# Designing a nanobody against a YdeI/OmpD-associated protein

The target is the Bacteriocin-protection, YdeI or OmpD-Associated protein from Bacillota, possibly a single domain of it.

Target sequence: MLDAEDKRGLPLGFGMALAQNTEALNHFGSLTKEQQQRVIDRTKTIRSKSEMKQYIAQLAQNPSAFY

Starting nanobody, numbered sequentially along the chain: QVQLQESGGGLVQAGGSLRLSCAASGRTSSIFIMGWFRQAPGKEREFVATVNLSDGSTVYADFVKGRFTLSRDNAKNMVYLQMNSLKPEDTAVYYCGALSGYYGGGTFILNIYWGQGTQVTVSS

Computed backbone of the complex, before any changes:
């Protein structure tokens, strides 16, 4: 997980990266809650801001890979 | 539940300025990111500017090039977008967006909220 976290466990790095990529944000918003949770859970293995940016780009480009 | 209400749109001549406002209400304590997005006819909604509400840091889309400034008033749950040096290509519906999140049942839950949009029209 990225180092930007509060006591509620919010994934600030994922949220910031997602907000900056509107295509990814739109695709994420169209997912079911179960699918959204799987997307978020995969961020637990991401170790850097660069990896997060790449993950977000994949979500934007290949949304079906996240179903 | 979070509600977002935009205001401040309108018709303006190229080179002019507008200030957009977004008021957040409801369960606002869970909001951690707010921002502005826009959608021109026939185009996809695109990122304009966002602020991290934890530390106040802001990010702007490349096309902004210093023309727009995002600011906030945490006490009022407001964000603003000061839009200067407006161009006809800035014509779009501008949406306030918010990301809220909380930890429920051992799982992080993220919600995305949108306002209804406010029209900005820049005439040449």
């Amino acid at each position: 997980m990225l180092d930007a976290e509060d006591k509620r466990g919010l994934p600030l790095g994922f949220g910031m990266a997602l907000a900056q990529n509107t295509e990814a944000l739109n695709h994420f918003g169209s997912l079911t809650k179960e699918q959204q949770q799987r997307v978020i859970d995969r961020t637990k293995t991401i170790r850097s801001k660069s990896e997060m940016k790449q993950y977000i780009a994949q979500l934007a480009q290949n949304p079906s890979a996240f179903y | 539940q979070v509600q977002l209400q935009e205001s401040g749109g309108g018709l303006v001549q190229a080179g002019g300025s507008l200030r957009l406002s977004c008021a957040a209400s409801g369960r606002t304590s869970s909001i951690f990111i707010m921002g502005w997005f826009r959608q021109a006819p026939g185009k996809e909604r695109e990122f304009v500017a966002t602020v991290n509400l934890s530390d106040g840091s802001t990010v702007y889309a490349d096309f902004v090039k210093g023309r727009f400034t995002l600011s906030r008033d945490n006490a009022k749950n407001m964000v603003y977008l000061q839009m200067n040096s407006l161009k006809p290509e800035d014509t779009a519906v501008y949406y306030c967006g918010a990301l809220s999140g909380y930890y429920g049942g051992g799982t992080f839950i993220l919600n995305i909220y949108w306002g209804q949009g406010t029209q900005v029209t820049v005439s040449s």

All structures and outcomes here are predicted rather than measured, and real binding may differ.

## CDR3 and the target's nonpolar residues

The first mutant, F32M/T107L/L110F, leaves predicted binding essentially unchanged. In CDR1, Phe32 touches target Leu10, Leu12 and Gly15, whereas methionine reaches only Leu12. In CDR3, position 107 lets go of target Gln37, and position 110 keeps target Phe28 but loses Phe14. The contacts do not explain why these losses cost so little. The starting design is retained.

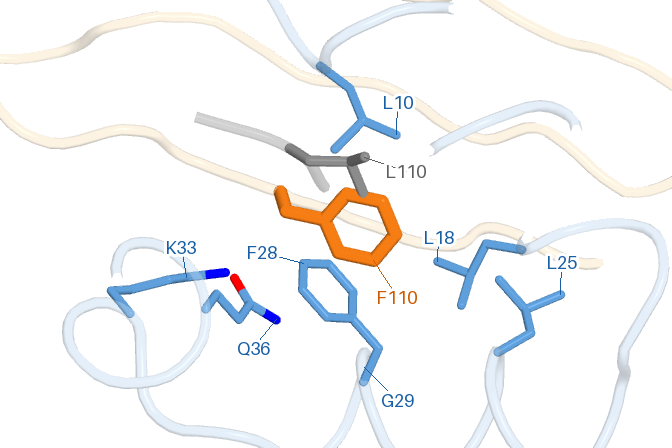
L110F near target Leu25, Phe28 and Lys33, with the old side chain gray, the new one orange and target residues blue. Only one of the repeated predictions is pictured each time, with dashes for its possible hydrogen bonds; the discussion ignores those that don't recur across predictions.

F108I brings a large predicted loss and is dropped. Binder Phe108 rests against target Leu10, Pro11 and Ile40, but with isoleucine there the nanobody cannot be placed reliably. Both side chains are hydrophobic, so this position probably needs a reach or shape that the shorter, branched isoleucine lacks.

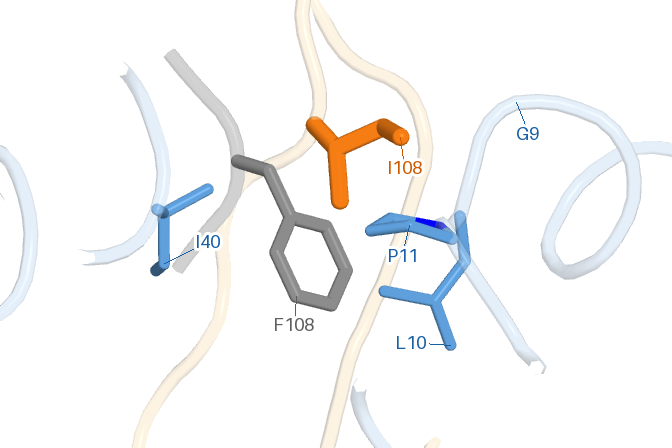
F108I beside target Gly9, Leu10, Pro11 and Ile40.

S29H/L99G/I109L/L110F comes out far behind the starting design in the prediction. Binder Ser29 and Ile109 have little or no contact to lose, while Leu99 covers target Gly15 and Leu110 meets target Phe14 and Phe28. The mutant has no dependable binding arrangement. Since L110F is tolerated in the first mutant, removing the Leu99 side chain is a plausible cause, though it is not isolated.

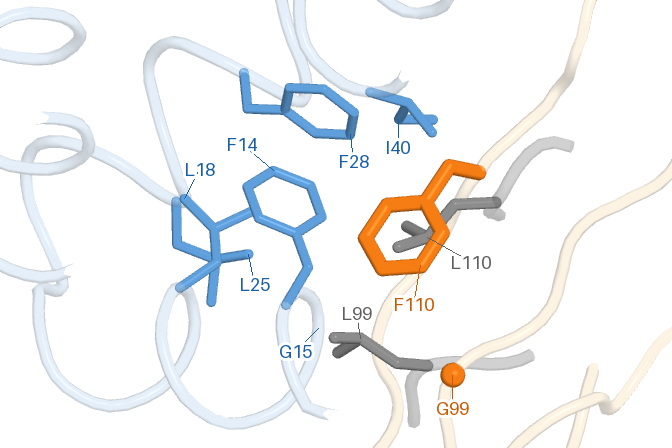
L110F and L99G among target Phe14, Gly15, Leu25 and Phe28.

L99Y is expected to reduce affinity, so leucine stays. Target Gly15 has no side chain, leaving a patch of helix on which binder Leu99 can sit. With tyrosine, the placement of the nanobody becomes uncertain. This and the glycine mutant suggest a space suited to a medium-sized nonpolar group.

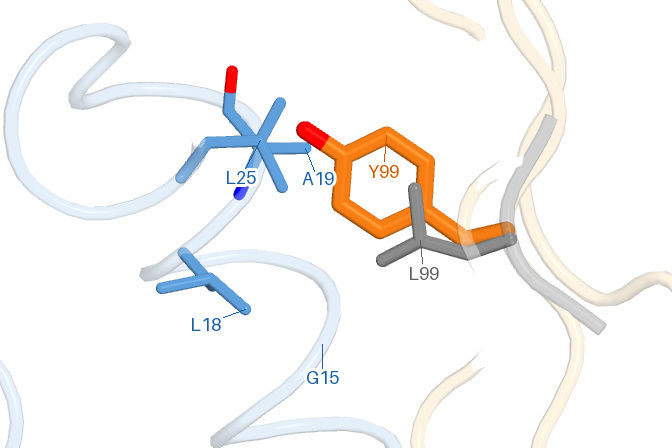
L99Y laid onto the earlier design's pose, near target Gly15, Leu18, Ala19 and Leu25.

## CDR2 and the polar surroundings of CDR3

N52S yields a predicted gain and becomes the best design so far. In CDR2, Asn52 lies against target Met16, whereas serine meets target Leu12. Binder Ile33 also picks up Leu12, although Leu110 loses target Phe14 and Ile112 loses target Phe28. The smaller side chain may let the loops settle more comfortably around Leu12.

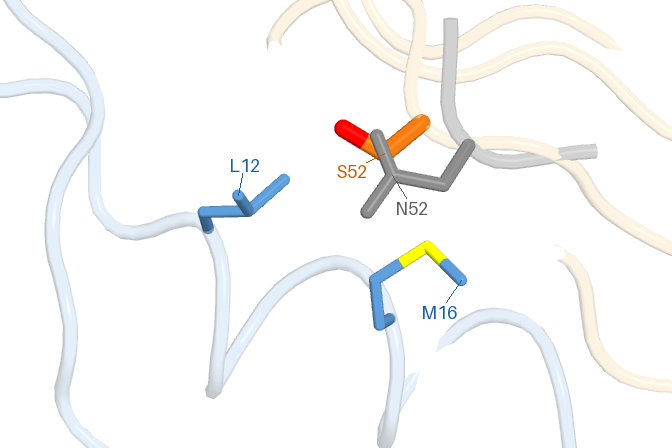
N52S with target Leu12 and Met16.

With Y103R/F108R/I109T, predicted binding is improved, and all three edits are carried forward. Binder Arg108 gives up the phenylalanine's contacts with target Leu10 and Pro11, but keeps Ile40 and a backbone hydrogen bond to Gln37. It also forms a salt bridge with target Glu5, despite approaching the like charge of Lys44. Arginine may offer the reach that isoleucine lacks, with a useful charge at its tip.

Binder position 103 stays peripheral, and position 109 trades target Lys33 for a glancing contact with Ile40. Elsewhere, binder Leu110 regains target Phe14, while Ser52 loses target Leu12. No single edit can be given the credit.

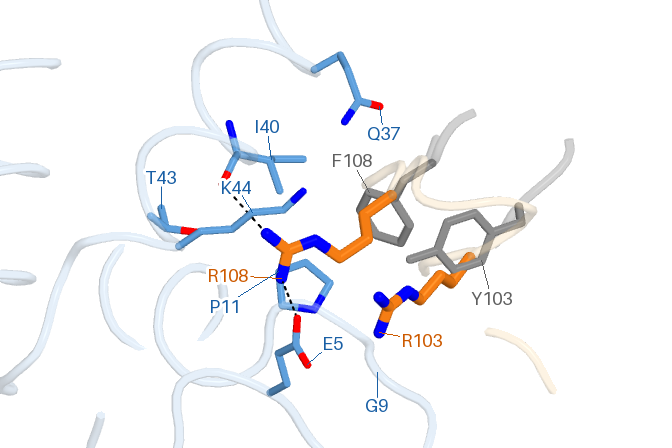
F108R and Y103R near target Glu5, Gly9, Gln37, Ile40 and Lys44.

F32D/S52F/N111T is predicted to diminish binding sharply and is discarded. Binder Phe32 spans target Leu10, Pro11 and Leu12, but aspartate retains only Leu12 and brings a charge to a nonpolar patch. Binder Thr111 loses the asparagine's hydrogen bond to target Lys33, and hydrogen bonds to target Asp6 and Arg8 also vanish. Binder Phe52 does engage target Leu12 and Met16, but any benefit appears to be outweighed.

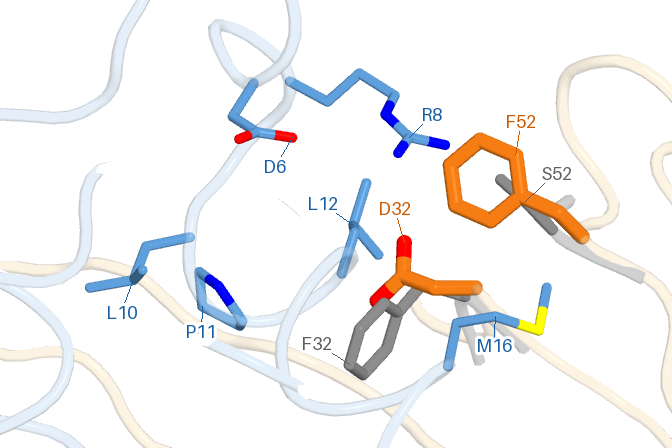
F32D and S52F near target Leu10, Pro11, Leu12 and Met16.

S30R/L110I/N111D comes out ahead in the prediction and is adopted. Binder Ile110 keeps the leucine's partners, target Phe14 and Phe28, and adds Pro11, Ile40 and backbone hydrogen bonds to Lys33 and Gln36. Binder Asp111 turns the hydrogen bond with target Lys33 into a salt bridge, while Arg30 only grazes target Arg8 and Leu10. Binder Arg108 also ceases to sit near target Lys44. A closer nonpolar fit and better charge pairing probably both contribute.

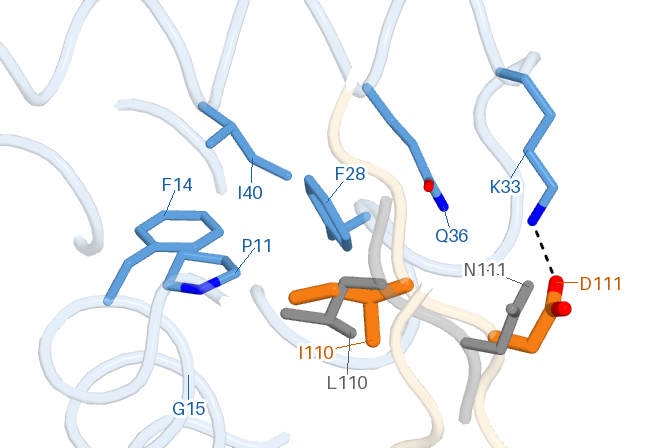
L110I and N111D among target Pro11, Phe14, Phe28, Lys33 and Ile40.

## CDR1 and the CDR3 stretch around position 110

S29R/F32P/S57R gives a predicted loss against the best design so far and is not kept. Binder Pro32 touches only Leu10 of the target's Leu10 to Leu12 stretch, and Arg29 loses the serine's backbone hydrogen bond to target Arg8. In CDR2, position 57 goes from skimming target Met16 to placing a positive charge near target Lys49. Weaker CDR1 contact and charge repulsion are both plausible costs.

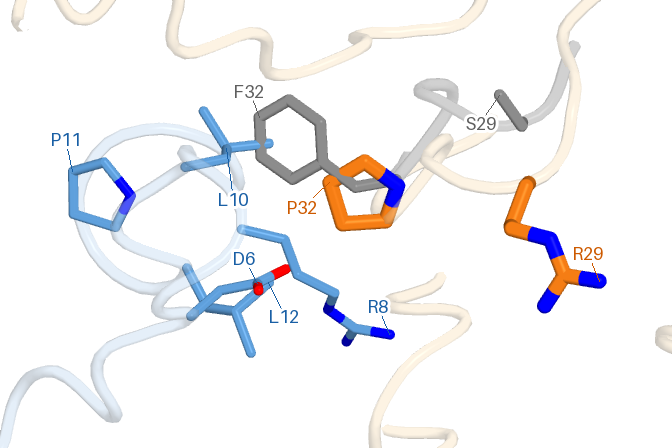
F32P and S29R near target Arg8, Leu10, Pro11 and Leu12.

For I33Y/V59L/I110Y/I112Y, predicted binding is greatly reduced, and the edits are set aside. Beforehand, binder Ile33 fits against target Leu12, Gly15 and Met16, Val59 against target Gln20, and Ile112 against target Leu25, while Ile110 occupies its nonpolar cluster. Every replacement is larger, and no credible bound arrangement emerges. Overcrowding is a reasonable inference, but it cannot be traced to one position.

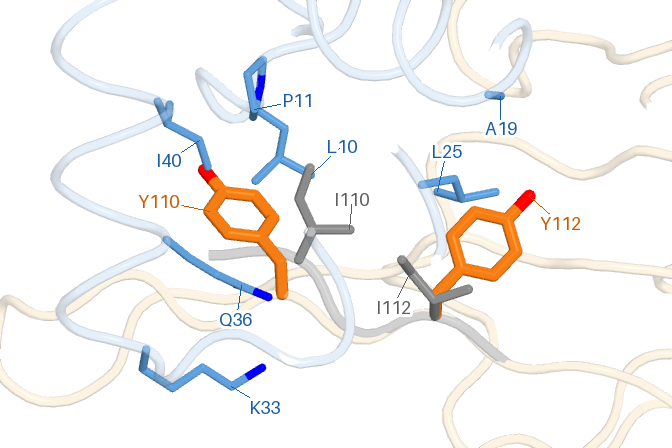
I110Y and I112Y laid onto the earlier design's pose, near target Pro11, Leu25, Lys33 and Ile40.

R108S/T109A/I110V/D111K is expected to reduce affinity substantially and is dropped. Binder Ser108 loses the arginine's hold on target Glu5 and Ile40, and Ala109 keeps target Lys33 but not Gln36. Of the isoleucine's nonpolar partners, binder Val110 retains only target Phe28. Binder Lys111 reverses the charge that paired with target Lys33 and makes no lasting contact. The nanobody shifts on the target, suggesting that this stretch anchors it.

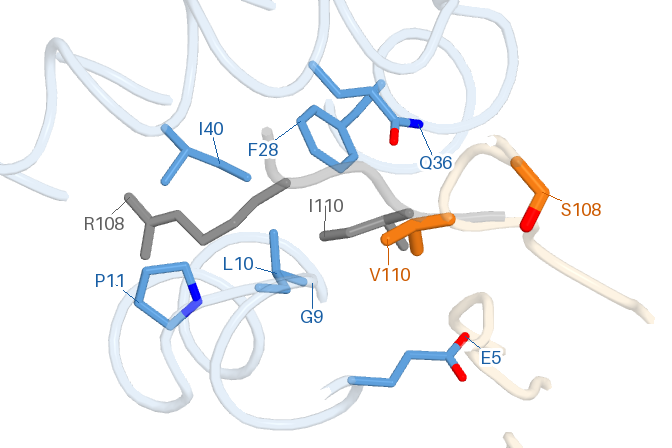
I110V and R108S near target Glu5, Pro11, Phe28 and Ile40.

## The target's N-terminal segment and the Lys33 helix

S29R/S54I/G101Y/T107L is predicted to boost binding and becomes the best design so far. Where binder Gly101 hardly reaches target Leu10, tyrosine spreads across Leu2, Asp6, Gly9, Leu10 and Pro11 and hydrogen bonds to the Gly9 backbone. Binder Ile54 exchanges a hydrogen bond to target Asp6 for nonpolar contact with Leu10 and Leu12. Binder Leu107 gives up a hydrogen bond to target Gln37 but lies along Lys33, Glu34 and Gln37.

In CDR1, the backbone hydrogen bond at position 29 moves from target Arg8 to Met1, and the unchanged Arg30 gains target Leu2 and a salt bridge with Asp6. Broader coverage of the target's N-terminus likely helps, though the edits cannot be separated. Arg29 makes no steady contact in the earlier S29R mutant, so its role seems to depend on the accompanying edits.

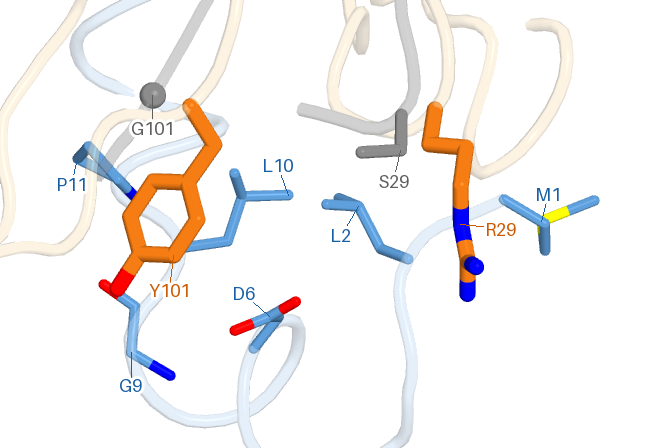
G101Y and S29R with target Met1, Leu2, Asp6, Gly9, Leu10 and Pro11.

I54Y/V59S/R108A/D111W falls far behind in the prediction and is discarded. Binder Tyr54 keeps target Leu10 and Leu12 and adds Lys7, while Ser59 swaps packing for a hydrogen bond at target Gln20. However, binder Ala108 loses the salt bridge to target Glu5, and Trp111 leans on target Lys33 without matching its charge. The broken charge pairs are the likeliest explanation.

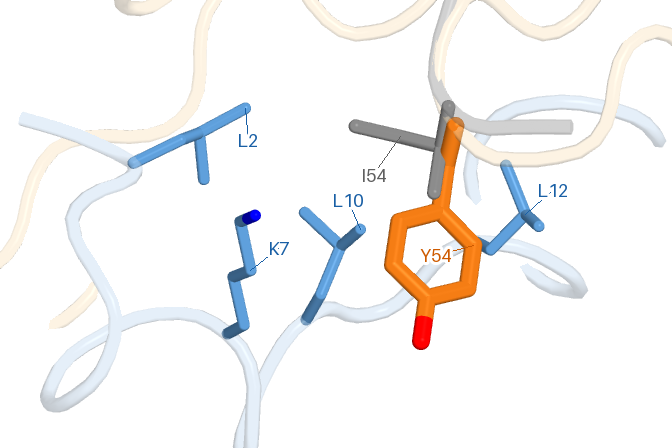
I54Y near target Leu2, Lys7, Leu10 and Leu12.

Y102D/D111Y/I112L produces a predicted loss, so the best design so far stands. Binder Asp102 loses the tyrosine's contact with target Lys33, and Tyr111 merely brushes that lysine in place of a salt bridge. Binder Leu112 still meets target Leu25. Elsewhere, binder Arg108 loses target Glu5, and Tyr101 loses target Leu2 and Gly9. A new salt bridge from binder Arg103 to target Asp3 apparently cannot compensate.

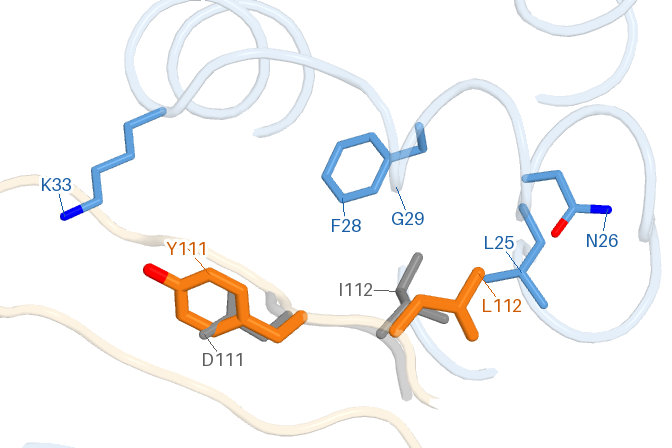
I112L and D111Y near target Leu25, Phe28 and Lys33.

With F32L/Y101N/I110G, predicted binding is strongly reduced, and none of the edits is kept. Binder Leu32 preserves contact with target Leu10 and Leu12. Binder Asn101 hydrogen bonds to the backbone of target Leu10, but covers only Gly9 and Leu10 of the tyrosine's footprint. Binder Gly110 still makes backbone hydrogen bonds, yet leaves the nonpolar cluster empty, and CDR1 loses target Met1, Leu2 and Asp6. Hydrogen bonds seem a poor substitute for buried surface here.

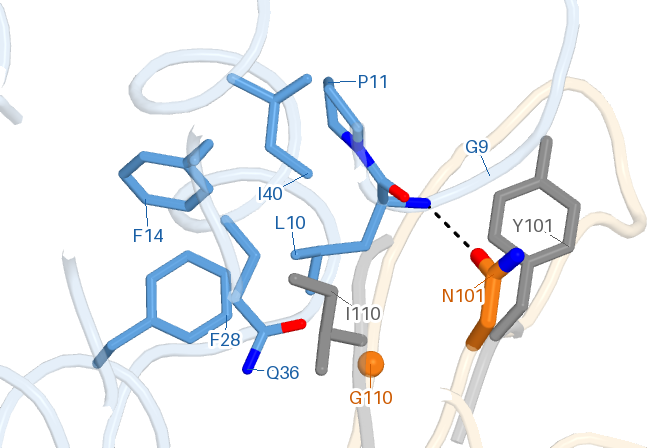
Y101N and I110G among target Gly9, Leu10, Pro11, Phe14, Phe28 and Ile40.

R30D/I54G/L107S results in a large predicted loss and is dropped. Binder Asp30 loses target Leu2 and the salt bridge with Asp6, which its negative charge may now repel. Binder Gly54 has no side chain to cover target Leu10 and Leu12, and Ser107 keeps only a faint contact with target Gln37. All three loops surrender contacts, so the cost may be shared.

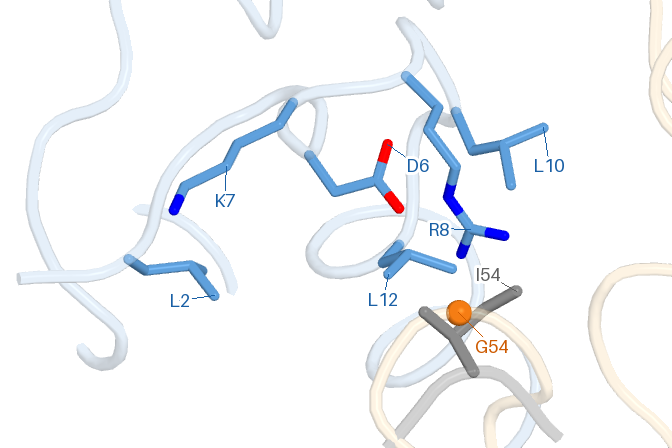
I54G near target Asp6, Leu10 and Leu12.

## The interface as a whole

The best design overall comes out far ahead of the start in the prediction, and its interface is modelled with confidence. It carries S29R/S30R/N52S/S54I/G101Y/Y103R/T107L/F108R/I109T/L110I/N111D.

Final sequence: QVQLQESGGGLVQAGGSLRLSCAASGRTRRIFIMGWFRQAPGKEREFVATVSLIDGSTVYADFVKGRFTLSRDNAKNMVYLQMNSLKPEDTAVYYCGALSYYRGGGLRTIDIYWGQGTQVTVSS

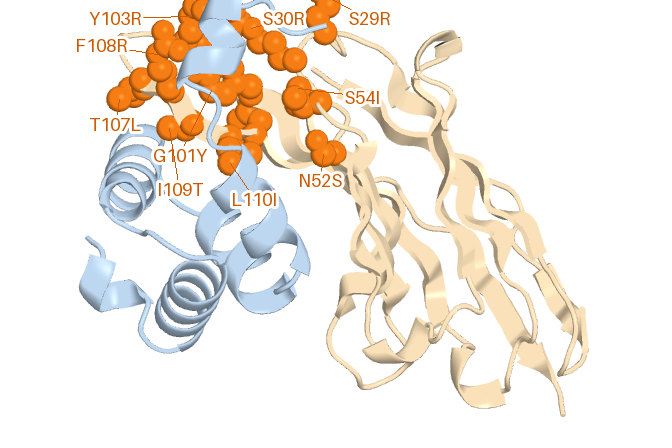
The whole final complex, with the target pale blue, the binder pale orange and side chains that differ from the start as orange spheres.

The predictions favor a closely fitted nonpolar core. Binder Ile110 sits among target Pro11, Phe14, Phe28 and Ile40, while binder Phe32, Ile33 and Ile54 gather around target Leu12. Binder Leu99 covers target Gly15 and joins Phe37, Ile112 and Trp114 around target Leu25. The binder also fares well with a small serine at 52, a broad aromatic group at 101 against the target's N-terminal segment, and leucine at 107 along the Lys33 helix.

Around that core, the predictions favor complementary charges: binder Arg108 with target Glu5, binder Arg30 and Arg103 with target Asp6, and binder Asp111 with target Lys33.

They disfavor short side chains at binder position 108, tyrosine or glycine at 99 and 110, aspartate or proline at 32, shrinking 54 or 101, and removing or reversing the paired charges. Only N52S, L99Y and F108I are tested alone, so the other preferences are inferred from combined edits.